How can a binder hold a helical surface on which greasy side chains lie among histidines, glutamines and charges of both signs? It must cover the nonpolar patches while giving buried polar groups partners to replace water. That is the problem posed by this DUF2470 domain-containing protein from Longimonas sp. Every structure and outcome here is computed, and none is measured.

Target sequence: MSFTSAAPRIINHMNEDHADALRLYVRAFSDAVPNGPVRMTGINADTMTLHLASSDTTVRIPFDPPLESADDAHMRLVQMVQEARATLDEQSTSPS

Starting nanobody (VHH): QVQLVESGGGLVQPGRSLRLSCAASGYTISGASMAWYRQAPGKQRELVASIDSEDWTAYADSVKGRFTISRDNGKNTVYLQMNSLKPEDTAVYYCNVVYEDYWGQGTQVTVSS

Numbering runs sequentially along each chain, without an antibody scheme. Mutations are always in the binder, and each round is made from and compared with the incumbent, the best design so far.

Q: What does Tyr99→Ile do in CDR3, where the tyrosine lies against the target's Met14, His18, Ala21 and Val81 and hydrogen-bonds to Arg85 through its backbone?

A: Predicted affinity is about unchanged, so the incumbent stays. Isoleucine keeps the backbone bond and rests on the target's Asp20 and Ala21, suggesting that an aromatic ring is optional here.

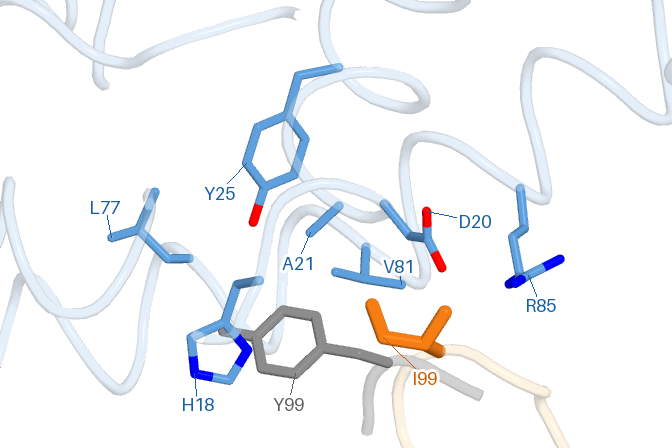
Tyr99→Ile near the target's His18, Ala21 and Arg85, with the old side chain gray, the new one orange and target residues blue. The close-ups each come from a single predicted structure, whose polar contacts are dashed; the text counts only contacts that most of the models share.

Q: Ala58 in CDR2 nestles against the target's Asp71, His74 and Met75. How does Ala58→Arg fare?

A: The variant is far less likely to bind, by the model, and has no reliable pose. Arginine could in principle pair with Asp71, but probably cannot fit where a methyl group sat.

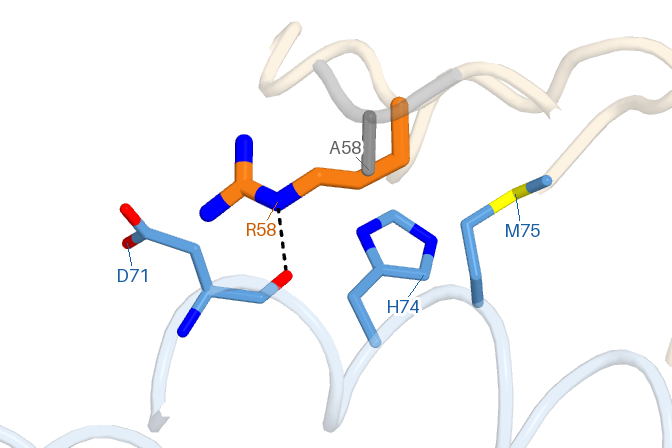
Ala58→Arg with the target's Asp71, His74 and Met75.

Q: What about Ser33→Phe + Tyr99→Gln, replacing a CDR1 serine that hydrogen-bonds to the target's His18 and the tyrosine that covers Met14, His18, Ala21 and Val81?

A: The pair is expected to reduce affinity. Phe33 touches the target's His18, His74 and Val78 but cannot make the hydrogen bond, while Gln99 retains only the backbone link to Arg85. Either mutation could be responsible.

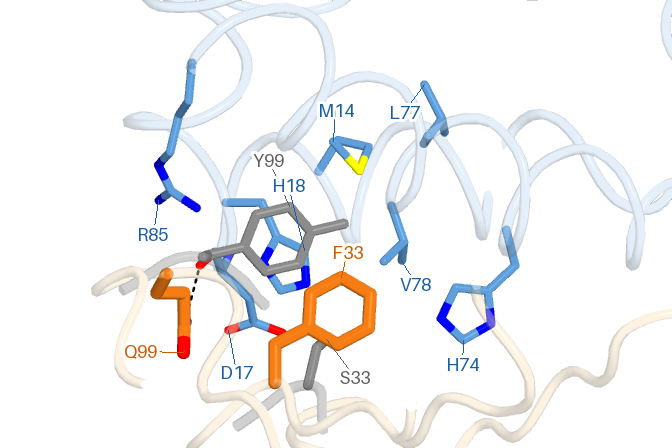
Ser33→Phe + Tyr99→Gln with the target's Met14, His18, His74 and Arg85.

Q: Asp101 in CDR3 hydrogen-bonds to the target's Gln82 and forms a salt bridge with Arg85. What follows from Asp101→Tyr?

A: Predicted affinity decreases sharply, and the complex cannot be placed with confidence. The ring may be too bulky for this polar spot.

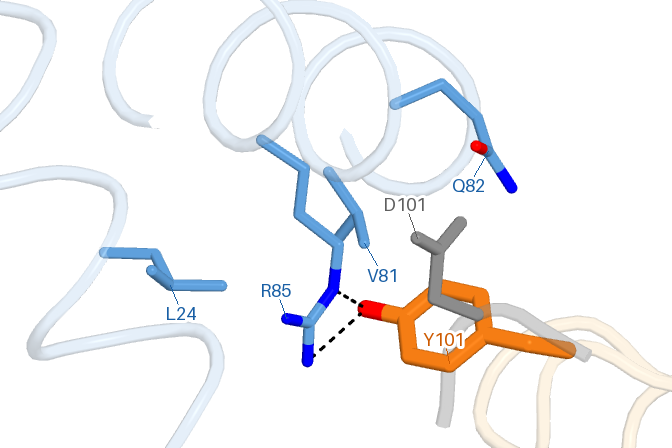
Asp101→Tyr with the target's Gln82 and Arg85.

Q: How about Ser33→Gly + Asp52→Gly, where the serine bonds to the target's His18 and the CDR2 aspartate pairs with Arg9 and touches His13?

A: This is predicted to diminish binding greatly, leaving no trustworthy pose. Two polar contacts go and both loops may loosen, though the effects cannot be separated.

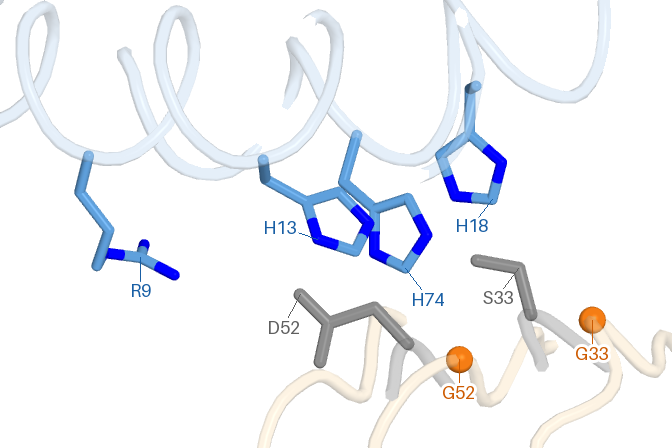
Ser33→Gly + Asp52→Gly with the target's Arg9, His13 and His18.

Q: What does Tyr99→Gly do, removing the side chain that spans the target's Met14, His18, Ala21 and Val81?

A: By the model, the design is much less likely to bind, and its pose is uncertain. Since isoleucine was tolerated, the position seems to need a substantial side chain, perhaps to steady the backbone facing Arg85.

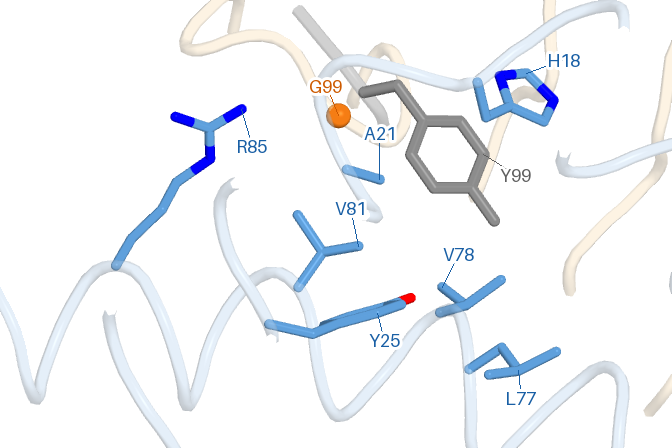
Tyr99→Gly, laid onto the earlier design's pose, with the target's His18, Val81 and Arg85.

Q: Ser50 in CDR2 sits against the target's His74 and hydrogen-bonds to it. What comes of Ser50→Asp?

A: Predicted affinity decreases. Aspartate keeps the hydrogen bond, but the binder's Trp56 loses contact with Ala70, and its Ala58 with Asp71. A larger polar group may unsettle the neighboring packing.

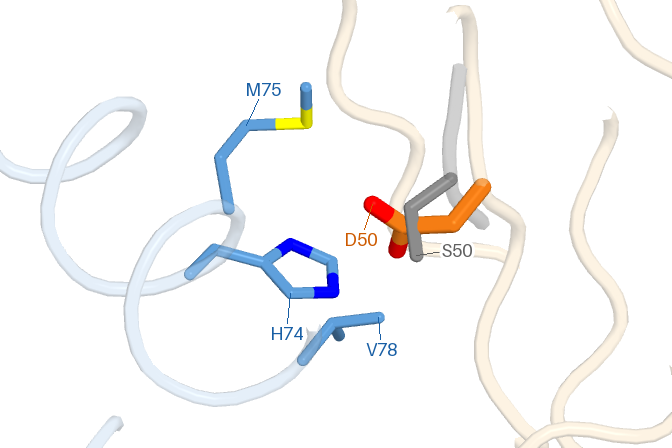
Ser50→Asp with the target's His74, Met75 and Val78.

Q: What happens with Thr57→Ala + Asp101→Asn, given that the CDR2 threonine only grazes the target's Asp71 and His74, while the aspartate engages Gln82 and Arg85?

A: The pair is expected to enhance affinity and becomes the incumbent. Ala57 remains peripheral, and Asn101 keeps the Gln82 bond and Arg85 packing without the salt bridge. These contacts do not explain the gain, and this round alone cannot assign it.

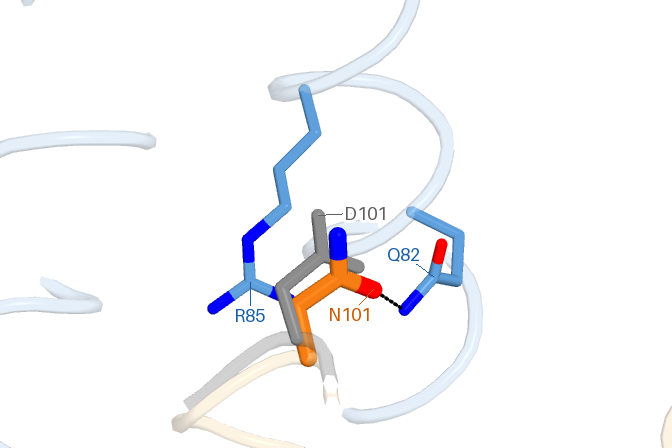
Asp101→Asn with the target's Gln82 and Arg85.

Q: Ile51 in CDR2 hardly reaches the target's His74. What is the effect of Ile51→Leu?

A: The swap is predicted to diminish binding substantially. Leucine is just as remote, yet the binder's Trp56 loses Ile10, Ala70 and its hydrogen bond to Asp71. Isoleucine probably supports the loop's shape from behind.

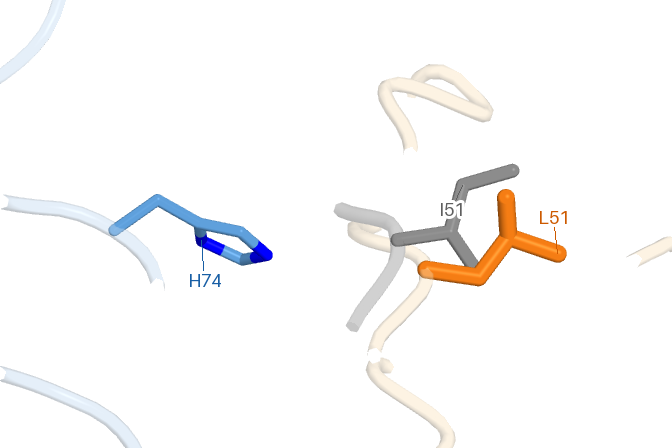
Ile51→Leu with the target's His74.

Q: And Ile51→Leu + Asp52→Glu, when in this incumbent both residues only brush the target's His74, and Asp52 also His13?

A: Predicted affinity decreases, though less than with leucine alone. Glu52 bonds to His13 and leans on His74, which may partly compensate. Leu51 makes no lasting contact, and the binder's Ser50 loses its hold on His74.

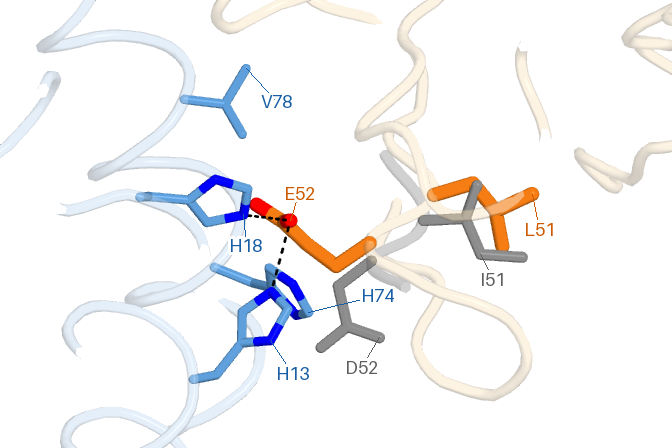
Ile51→Leu + Asp52→Glu with the target's His13 and His74.

Q: What of Ile51→Thr, at the same position on the fringe of the target's His74?

A: This variant is less likely to bind, by the model. Threonine also scarcely meets the target, and the binder's Trp56 slips off His74. The loop seems to favor both isoleucine's branching and its nonpolar bulk.

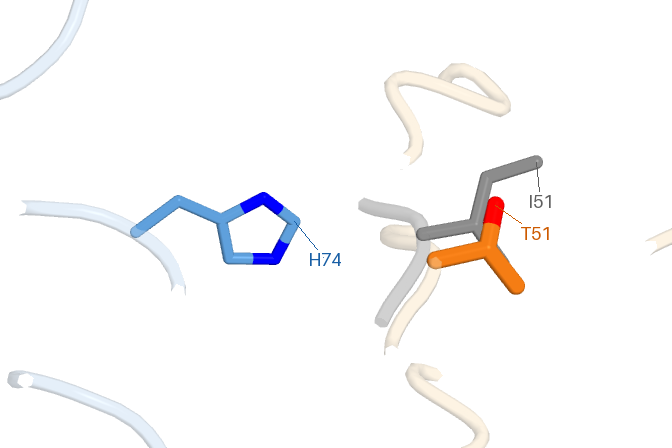
Ile51→Thr with the target's His74.

Q: Glu100 in CDR3 makes only glancing contact with the target's Arg85. How does Glu100→Thr compare?

A: It is expected to reduce affinity. Threonine skims Gln82 and Arg85, and the binder's Asn101 stops packing against Arg85. Glutamate may help through longer-range attraction or by positioning its neighbor.

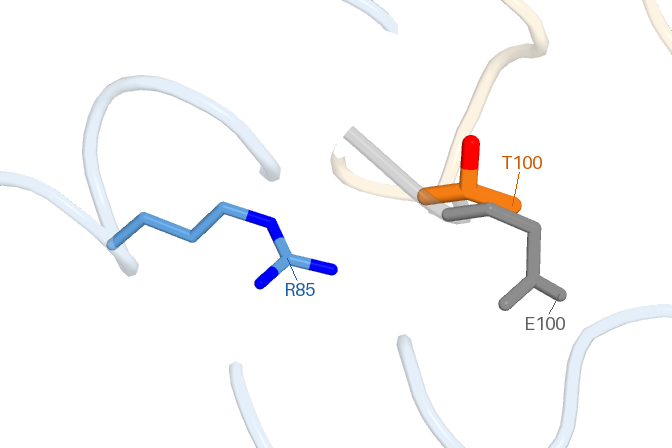
Glu100→Thr with the target's Arg85.

Q: What does Asp52→Tyr + Trp56→Arg bring? The aspartate lightly touches the target's His13 and His74, while the CDR2 tryptophan covers Arg9, Ile10, Ala70 and His74 and bonds to Asp71.

A: Predicted affinity decreases steeply. Tyr52 rests on His74, and Arg56 contacts only Arg9, bringing like charges together. Repulsion and lost ring packing are plausible causes, but the tyrosine may contribute too.

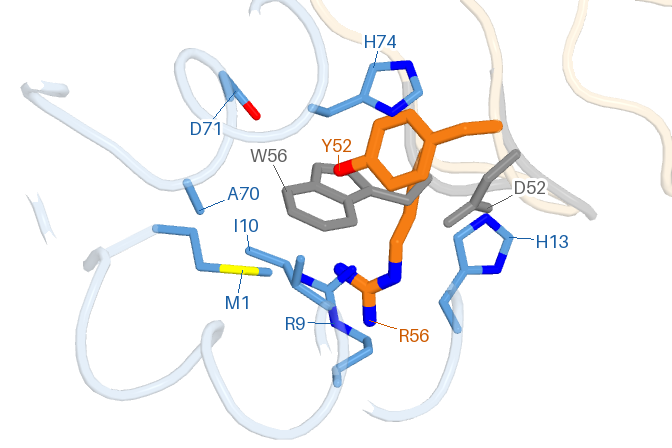
Asp52→Tyr + Trp56→Arg with the target's Arg9, Ile10, Asp71 and His74.

Q: How does Ser50→Asn alter matters, at the serine that packs against and bonds to the target's His74?

A: The model makes it less likely to bind. Asparagine preserves both interactions and reaches Val78, while the binder's Tyr99 leaves Met14. With aspartate also disfavored, size looks a likelier problem than charge alone.

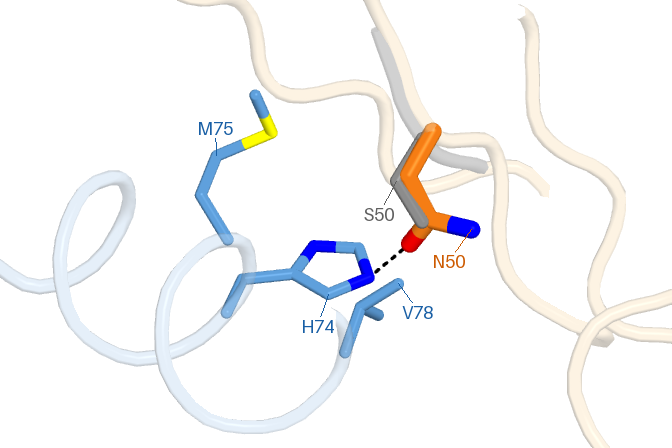
Ser50→Asn with the target's His74 and Val78.

Q: Asn101 bonds to the target's Gln82 and lies along Arg85. What does the reversion Asn101→Asp show?

A: Predicted affinity holds roughly level, and the incumbent keeps Asn101. The salt bridge to Arg85 returns without evident benefit. Because this variant differs from the start only by Thr57→Ala, that mutation probably supplied the earlier gain.

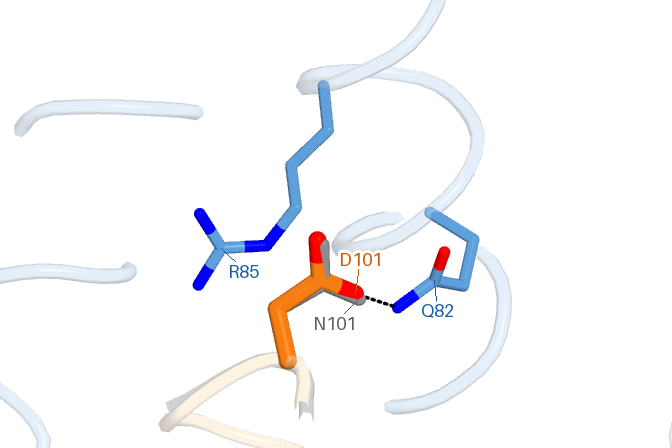
Asn101→Asp with the target's Gln82 and Arg85.

Q: What results from Asp52→Asn + Ser53→Gln in CDR2, where both residues now skim the target's His13, the aspartate also His74 and the serine Asp17?

A: Together they are predicted to diminish binding. Asn52 meets His74 and Gln53 bonds to His13, but the binder's Trp56 loses Ile10 and Ala70, and its Ala58 loses Asp71. The new contacts may pull the loop out of place.

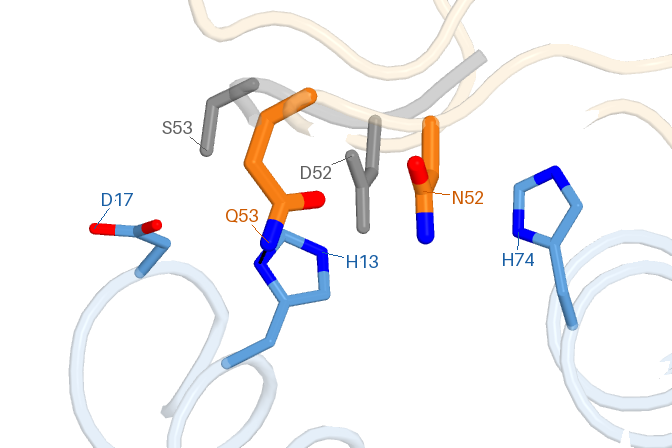
Asp52→Asn + Ser53→Gln with the target's His13, Asp17 and His74.

Q: Ser50 bonds to the target's His74, and Val98 in CDR3 sits on Val78 with a backbone bond to Arg85. What about Ser50→Thr + Val98→Leu?

A: A large reduction in affinity is expected, and no dependable pose emerges. Each mutation adds a carbon at a close contact, so crowding at either is possible.

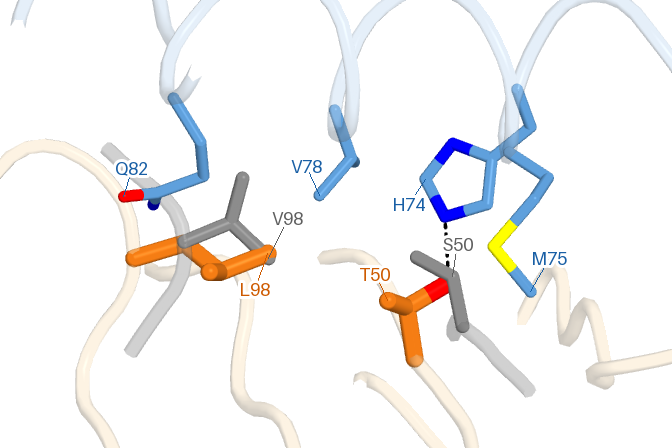
Ser50→Thr + Val98→Leu with the target's His74 and Val78.

Q: What does Tyr99→Arg do, replacing the ring on the target's Met14, His18, Ala21 and Val81 where the backbone bonds to Arg85?

A: Predicted affinity increases, and this becomes the incumbent. Arg99 keeps only the backbone bond, while the binder's framework Tyr37 gains packing on Gln82. A long, flexible side chain may let the nanobody seat differently, but the contacts give no clear explanation.

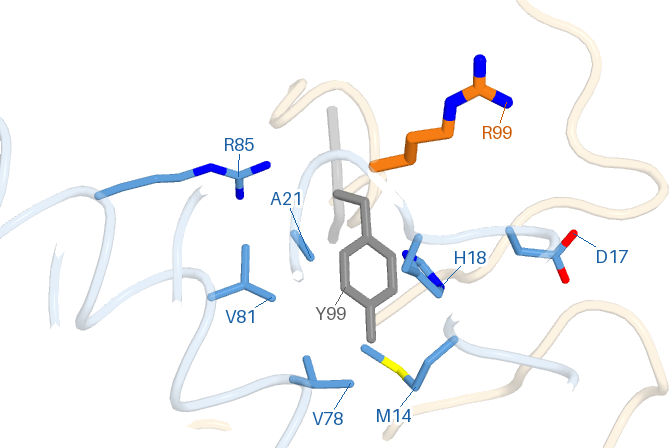
Tyr99→Arg with the target's Met14, Asp17, His18 and Arg85.

Q: How does Ser33→Thr fare, at the CDR1 hydroxyl that bonds to the target's His18?

A: It is predicted to boost binding and is carried forward. Threonine keeps the His18 bond, although the binder's Asn101 loses its bond to Gln82. The added methyl may help orient the hydroxyl.

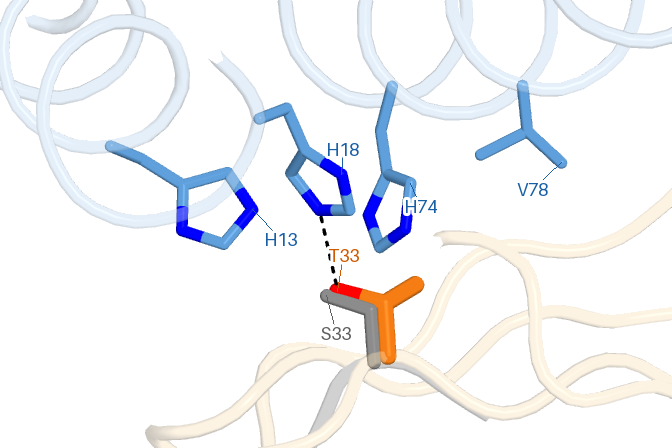
Ser33→Thr with the target's His13, His18 and His74.

The best design overall carries Ser33→Thr + Thr57→Ala + Tyr99→Arg + Asp101→Asn. By the model, it is far more likely to bind than the start, and its interface is confidently predicted.

Final sequence: QVQLVESGGGLVQPGRSLRLSCAASGYTISGATMAWYRQAPGKQRELVASIDSEDWAAYADSVKGRFTISRDNGKNTVYLQMNSLKPEDTAVYYCNVVRENYWGQGTQVTVSS

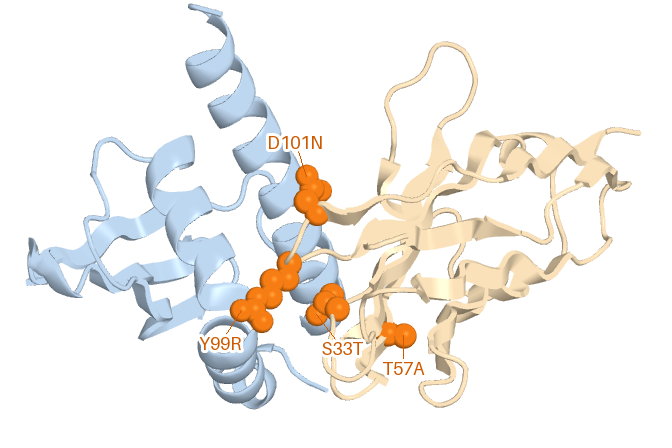
The final complex, with the target pale blue, the binder pale orange and side chains that differ from the start as orange spheres.

For this target, the predictions favor small hydroxyls facing the histidines: the binder's Thr33 at His18 and Ser50 at His74. In CDR2, Trp56 lays a broad ring over Arg9, Ile10 and Ala70 and bonds to Asp71, with compact Ala58 alongside, Ala57 between them and Ile51 apparently bracing the loop. The binder's Asp52, Ser53 and Glu54 meet His13, Asp17 and Arg9 respectively. Its framework Leu47 covers Met75, Val78 and Gln79, while Tyr37 and Trp103 flank Gln82.

In CDR3, Val98 packs on the target's Val78, and backbone bonds from binder positions 98 and 99 hold Arg85. The predictions prefer a substantial side chain at 99, arginine most of those tried, glutamate at 100 and a short polar residue at 101, charged or not. They disfavor bulk at 50, 58 and 101, glycine at 99, replacing Ile51, and combinations that displace Trp56 or remove the hydroxyl at 33.